Side-chain recognition between a nanobody and the toxin RelE

The site on the toxin RelE from Embleya posed a problem of mixed chemistry. Its strands, loops and stretch of helix placed charged side chains among aromatic and aliphatic ones, so a binder had to cover nonpolar surface without leaving polar groups cut off from both water and a partner.

Target sequence: MSYLVVYDAPAARQKAGLPQPAVAALNDLESALERDPWSVGGRMHSGLKTMREVAFGAFGFITFVIEDNRVRVSVMNVVWTG

Starting nanobody (VHH): QVQLQESGGGLVQAGGSLRLSCAASGITSSNYLVAWYRQTPGKQRERIAIIFLFGYTPYVDSVKGRFTISRDDAKNTMYLQMNSLIPEDTAVYYCNLFLLRGGPIDEFWGRGTQVTVSS

The predicted pose of the binder on its target:
Amino acid sequence: MSYLVVYDAPAARQKAGLPQPAVAALNDLESALERDPWSVGGRMHSGLKTMREVAFGAFGFITFVIEDNRVRVSVMNVVWTG
Amino acid sequence: QVQLQESGGGLVQAGGSLRLSCAASGITSSNYLVAWYRQTPGKQRERIAIIFLFGYTPYVDSVKGRFTISRDDAKNTMYLQMNSLIPEDTAVYYCNLFLLRGGPIDEFWGRGTQVTVSS
Repeated sequence: MSYLVVYDAPAARQKAGLPQPAVAALNDLESALERDPWSVGGRMHSGLKTMREVAFGAFGFITFVIEDNRVRVSVMNVVWTG
Repeated sequence: QVQLQESGGGLVQAGGSLRLSCAASGITSSNYLVAWYRQTPGKQRERIAIIFLFGYTPYVDSVKGRFTISRDDAKNTMYLQMNSLIPEDTAVYYCNLFLLRGGPIDEFWGRGTQVTVSS
């Protein structure tokens, strides 16, 4: 099953500002999310198991929500701390 | 304006402990990330611990099991508990905060606090 990874407007702007190493690492994470967003690890939001955060690369993390009924992952924040 | 102030650094013997604090002023929400970095002369600044939005707290291997990052949102203060210190931990320690505002991400740094571990 292949999930569609989409970015909401704030996350898309955050993604657009990433340096090249962050872009490469995020692309790797996107591929993993497309294959199985439930298996990428990270931390679940305490109030909603479909809402998660996960690290990417040496300095990055995203927050996202898994929408199984739409076979979709919606990314809400993209942060690079490097 | 957000400002970060580290405290708690100093001289300690190997095997000892220190607790660093980072007080944030000028913050009106808890929607932020907090991290500790350290730097020795001639080396790049290294992120040693971070708290993500949902509480995930990865550490670099060299401090894992010895250092604990935490935060107190009521006080807007972040902490680094450093145990079993070794001379290689000697560095300037910096707190770092990323404020999330639904688009732009604002980054802030403290001035740093010196930790010196004697053998």

Nothing was measured in a laboratory: all structures and outcomes were computed predictions. Residues are numbered sequentially along each chain, without an antibody numbering scheme. Each edit was made to the binder in the current lead, which at first was the starting design.

1. Given F52M in CDR2, the variant was expected to surpass the starting design in binding RelE. Phe52 had rested against target Glu53, Ala55 and Phe61, whereas methionine kept only Glu53 and Phe61. Binder Arg47 also lost its hydrogen bond to the backbone of target Ala58. These losses did not explain the gain, though a flexible side chain may have fitted more easily. The edit was carried forward.

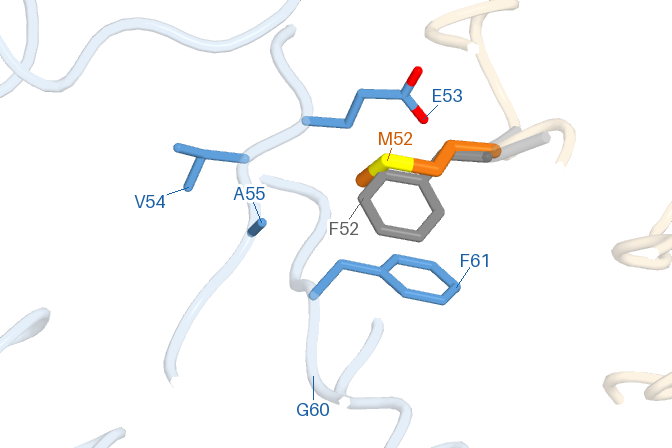
F52M is shown with the old side chain in gray, the new one in orange, and target residues including Glu53, Ala55 and Phe61 in blue. Each close-up shows one of several predicted models, with close polar atoms joined by dashes; some don't hold up in repeat predictions, and the text doesn't count them.

2. The binder with G103Y in CDR3 was predicted to underperform the current lead severely. The backbone of Gly103 had hydrogen-bonded to Gln14 in the target's helix, and the variant could not be placed reliably. A bulky ring may have lacked room there, or the loop may have needed glycine's flexibility. Glycine stayed.

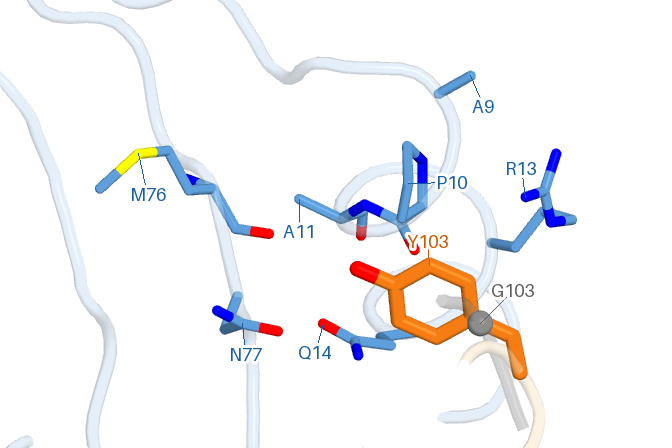
G103Y is laid onto the earlier design's pose, beside target Pro10, Arg13 and Gln14.

3. If tested for binding, Y56L in CDR2 was expected to come out ahead of the current lead. Tyrosine had lain against target Arg43 and Glu53. Leucine met Gly42, Glu53 and Val54 and preserved the backbone hydrogen bond to Glu53. The smaller aliphatic group probably sat more comfortably along this strand. The lead now carried F52M and Y56L.

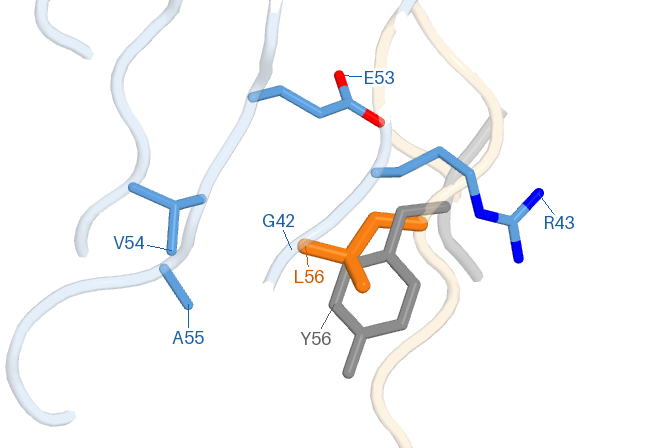
Y56L is shown with target Gly42, Arg43, Glu53 and Val54.

4. Given F54L in CDR2, predicted binding fell far short of the current lead. Phe54 had touched target Met44, His45, Met51, Arg52, Glu53 and Thr63. Leucine kept the backbone hydrogen bond to Glu53 but no longer reached Met44 or Thr63, suggesting that it could not fill the space occupied by the broad ring. Phenylalanine was retained.

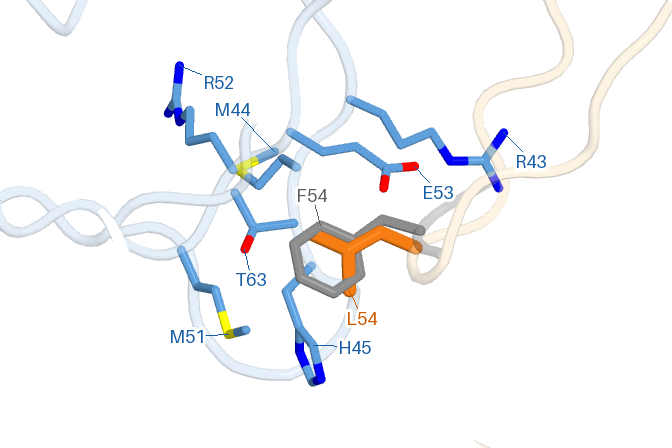
F54L is shown among target Met44, His45, Met51 and Thr63.

5. The binder with L33K in CDR1 was computed to bind far less well than the current lead. Leu33 had contacted target Val79, while the lysine variant gave no dependable complex. Burying a charge against that nonpolar side chain was a likely cost, and the edit was dropped.

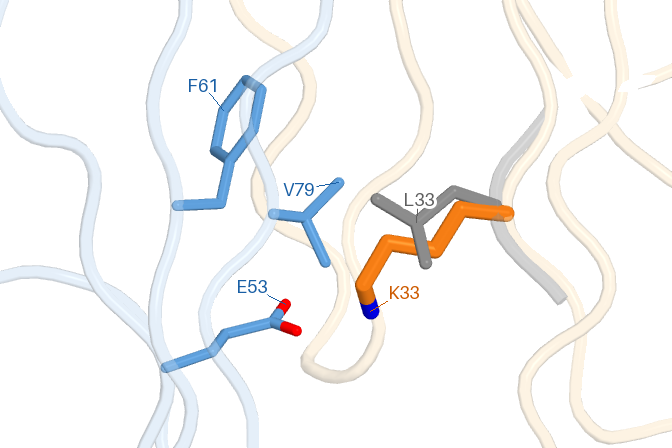
L33K is superimposed on the earlier design's pose, with target Glu53, Phe61 and Val79.

6. In a binding test, L56I was expected to finish far behind the current lead. Leu56 had met target Gly42, Glu53 and Val54, but its isomer left the binding arrangement uncertain. Unlike leucine and tyrosine, isoleucine branches at the beta carbon, which may have crowded the backbone that bonded to Glu53. Leucine stayed.

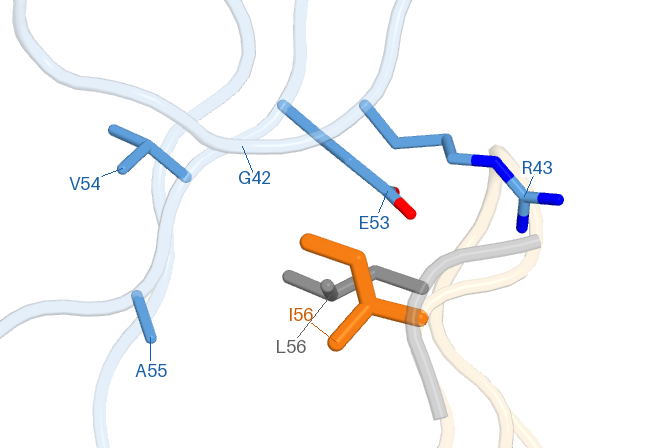
L56I is shown beside target Gly42, Glu53 and Val54.

7. Given L53A in CDR2, the variant was expected to fall far below the current lead in binding. In the lead, binder Leu53 had engaged target Glu53 only through a backbone hydrogen bond, yet the alanine variant had no reliable placement. The contacts did not account for this; the leucine side chain may have supported the loop's shape. The edit was discarded.

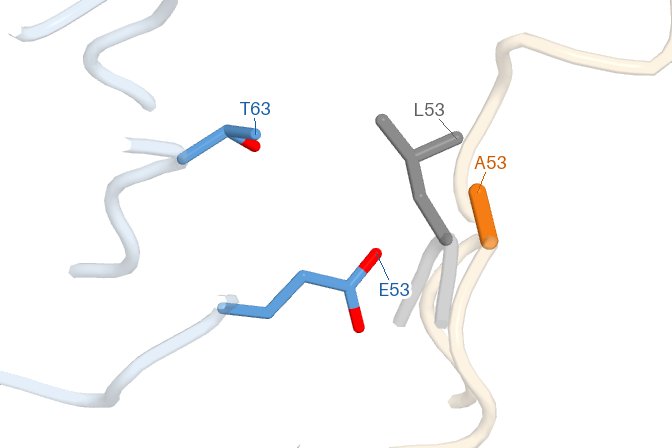
L53A is shown with target Glu53 and Thr63.

8. The binder with F54D was predicted to underperform the current lead by a wide margin. No trustworthy complex emerged to compare with the ring's contacts around target His45 and Met51. Aspartate removed a large nonpolar surface and would have brought negative charge near target Glu53, both plausible penalties. The lead was unchanged.

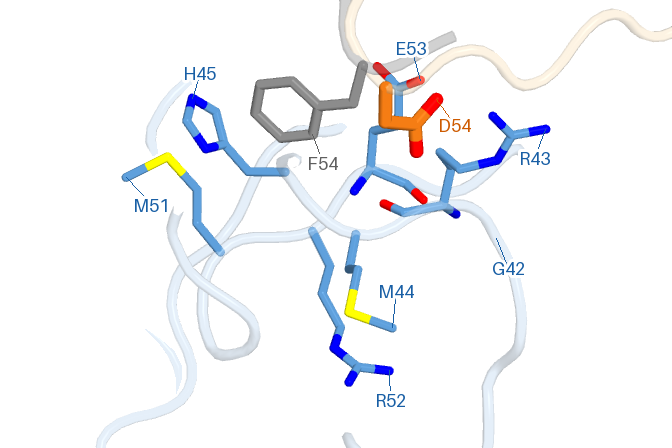
F54D is laid onto the earlier design's pose, among target Met44, His45, Met51 and Glu53.

9. If tested, G55A in CDR2 was expected to come out behind the current lead. Alanine preserved glycine's backbone hydrogen bond to target Glu53, but neighbouring binder Phe54 lost contact with target Thr63. The added methyl group may have nudged the loop out of position, and glycine was kept.

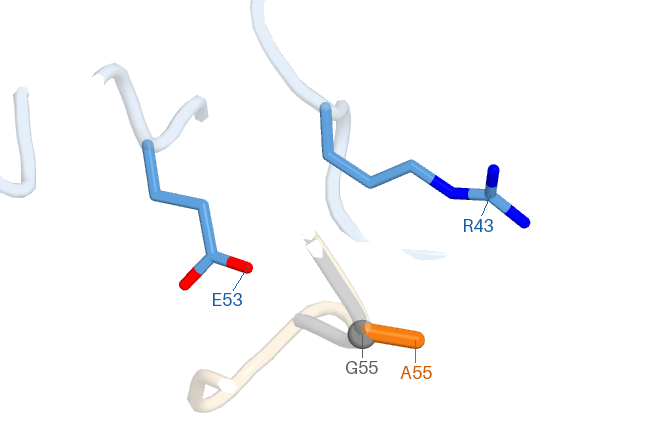
G55A is shown beside target Arg43 and Glu53.

10. Given L53E, the variant was expected to fall far short of the current lead in binding. The backbone hydrogen bond to target Glu53 persisted. Binder Leu56 and Phe98 gained contacts with target Phe61 and Val79 respectively, and binder Leu100 gained a backbone hydrogen bond to target Asn77, but binder Ile105 left target Gln14 and Val79. Repulsion between the two glutamates may have shifted the interface. The edit was not kept.

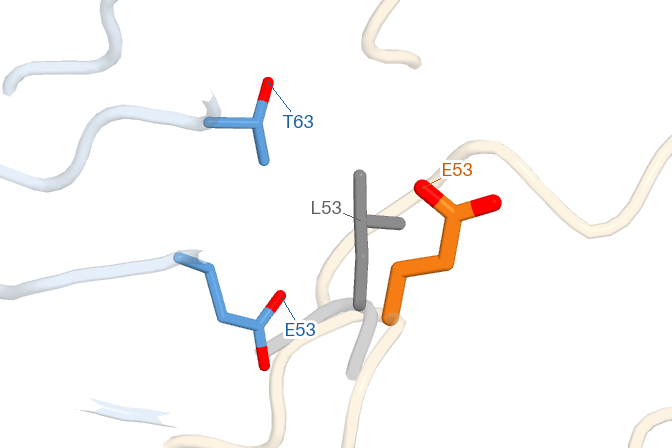
The binder's L53E edit is shown with the target's Glu53 and Thr63.

11. The binder with L53S greatly underperformed the current lead in predicted binding. Its position on the target was too uncertain to show whether the backbone bond to target Glu53 survived. Like alanine, small polar serine probably lacked the bulk that leucine supplied. Leucine remained.

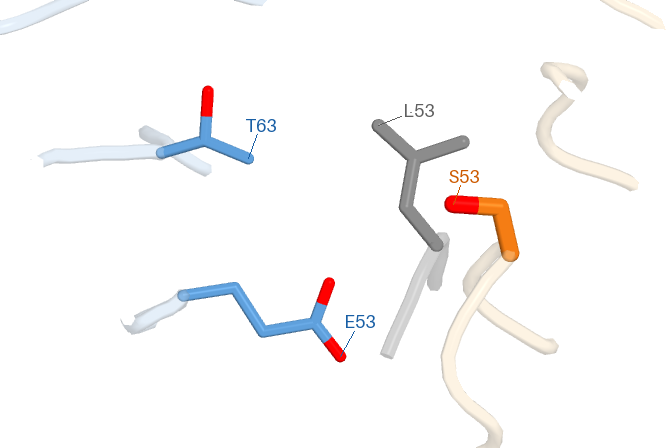
L53S is superimposed on the earlier design's pose, near target Glu53 and Thr63.

12. Put to a test, F54M was expected to trail the current lead by a long way. The extensive contacts of Phe54, from target Met44 to Thr63, gave way to an unresolved binding arrangement. Since methionine and leucine were both nonpolar, their results suggested a need for the ring's flat shape as well as its hydrophobicity. Phe54 stayed.

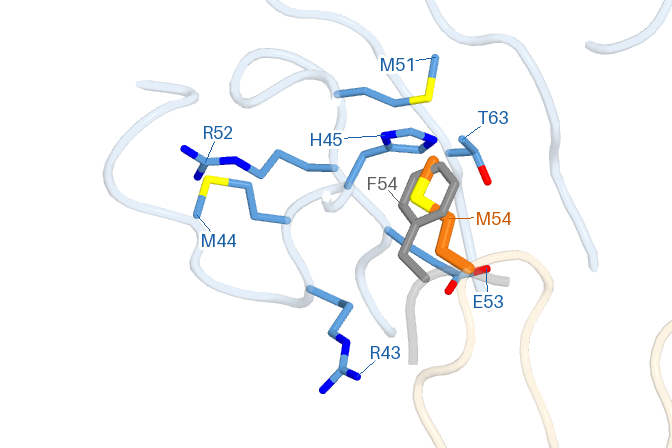
F54M is shown among target Met44, His45, Met51 and Arg52.

13. Given G55P, binding was predicted to fall far below that of the current lead. Gly55 had made a backbone hydrogen bond to target Glu53, and the variant yielded no convincing complex. Proline lacks an amide hydrogen and restricts the backbone, either of which could have disrupted this loop. The edit was set aside.

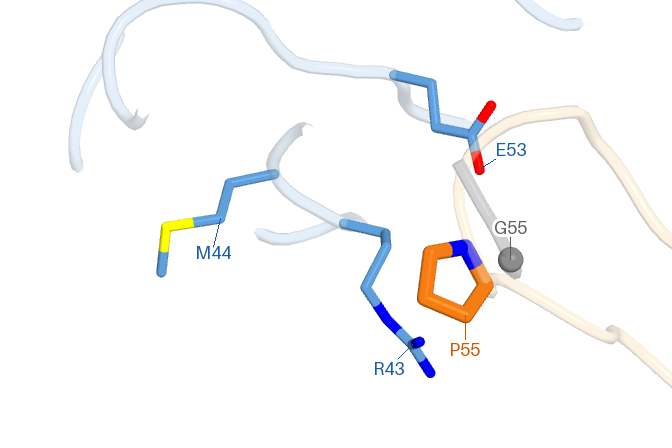
G55P is laid onto the earlier design's pose, beside target Arg43, Met44 and Glu53.

14. The binder with I50T in CDR2 was computed to bind much more weakly than the current lead. Ile50 had rested against target Phe61, but the variant could not be positioned with confidence. Threonine kept the beta branch while being smaller and more polar, which pointed to a need for nonpolar bulk. Isoleucine was retained.

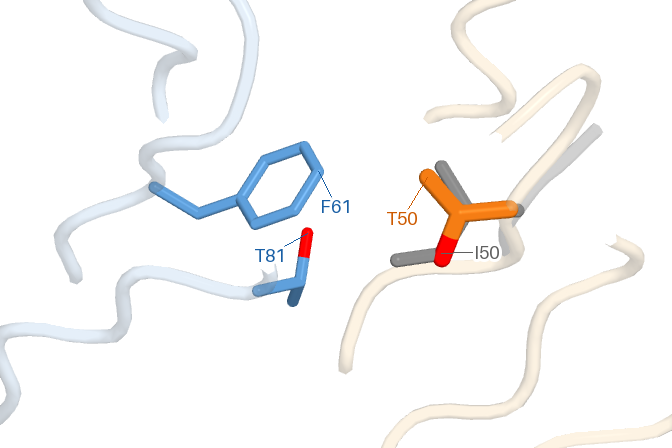
I50T is shown with target Phe61 and Thr81.

15. If tested, I50D was expected to come out far behind the current lead. Again no reliable arrangement replaced the one in which Ile50 met target Phe61. A carboxylate would probably have been costly to strip of water beside that ring, consistent with the threonine result. The lead stood.

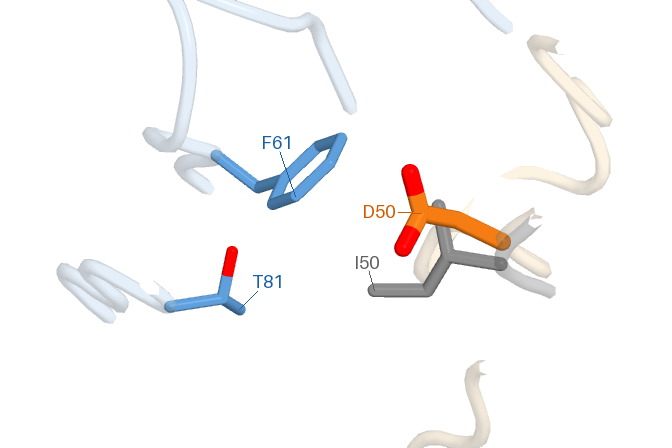
I50D is superimposed on the earlier design's pose, with target Phe61 and Thr81.

16. Given L53R, the variant was expected to fall short of the current lead in binding. The backbone hydrogen bond to target Glu53 remained, and binder Leu56 gained contact with target Phe61. The setback was smaller than with alanine, serine or glutamate, perhaps because arginine offered a long aliphatic stem without a negative charge. Leucine was kept.

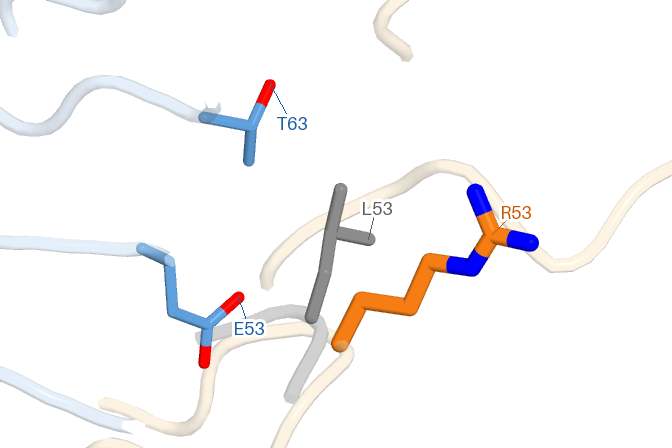
L53R is shown near target Glu53 and Thr63.

17. The binder with P58L in CDR2 was predicted to outbind the current lead by a large margin. Leucine, like proline, contacted target Phe61. Binder Leu33 now also reached that ring and binder Leu100 met target Asn77, although binder Tyr37 lost its hydrogen bond to the backbone of target Thr81. Fuller nonpolar cover of Phe61, or a freer backbone, may have outweighed that loss. The edit was carried forward.

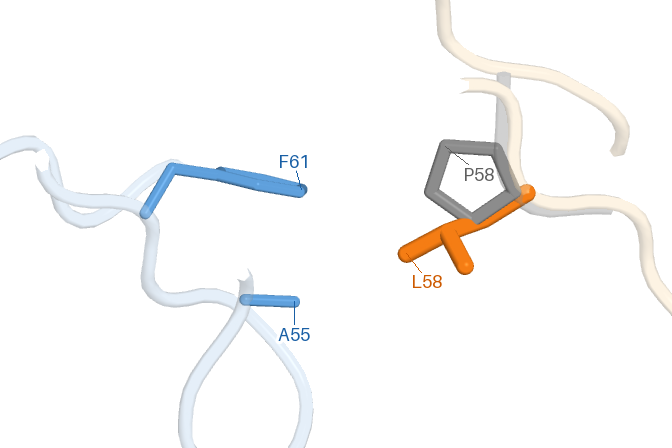
P58L is shown with target Ala55 and Phe61.

The best design combined F52M, Y56L and P58L. Its interface was modelled with confidence, and it was predicted to bind far better than the starting nanobody.

Final sequence: QVQLQESGGGLVQAGGSLRLSCAASGITSSNYLVAWYRQTPGKQRERIAIIMLFGLTLYVDSVKGRFTISRDDAKNTMYLQMNSLIPEDTAVYYCNLFLLRGGPIDEFWGRGTQVTVSS

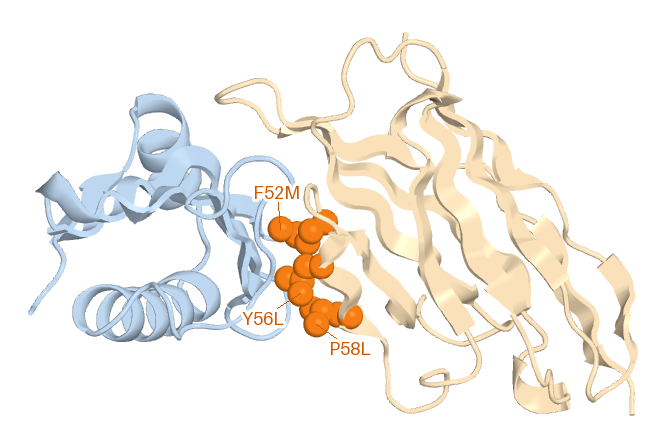
The final complex is shown with the target in pale blue, the binder in pale orange, and the side chains changed by F52M, Y56L and P58L as orange spheres.

The predictions favored a binder whose CDR2 backbone, at positions 53 to 56, hydrogen-bonded to target Glu53. That stretch did best with leucine at 53, an aromatic ring at 54 against target Met44, His45 and Met51, glycine at 55 and leucine at 56. Around target Phe61 they favored nonpolar side chains, supplied by binder Leu33, Ile50, Met52 and Leu58. CDR3 completed the interface, with Leu100 and Ile105 against target Val79 and Gly103 bonded to target Gln14, although only the glycine was varied.

The predictions argued against polar or charged replacements at binder positions 33, 50 and 53, shortening the side chain at 53, removing the ring at 54, beta branching at 56, and enlarging the glycines at 55 and 103. Added contacts alone were a poor guide, since they accompanied both gains and losses in predicted binding.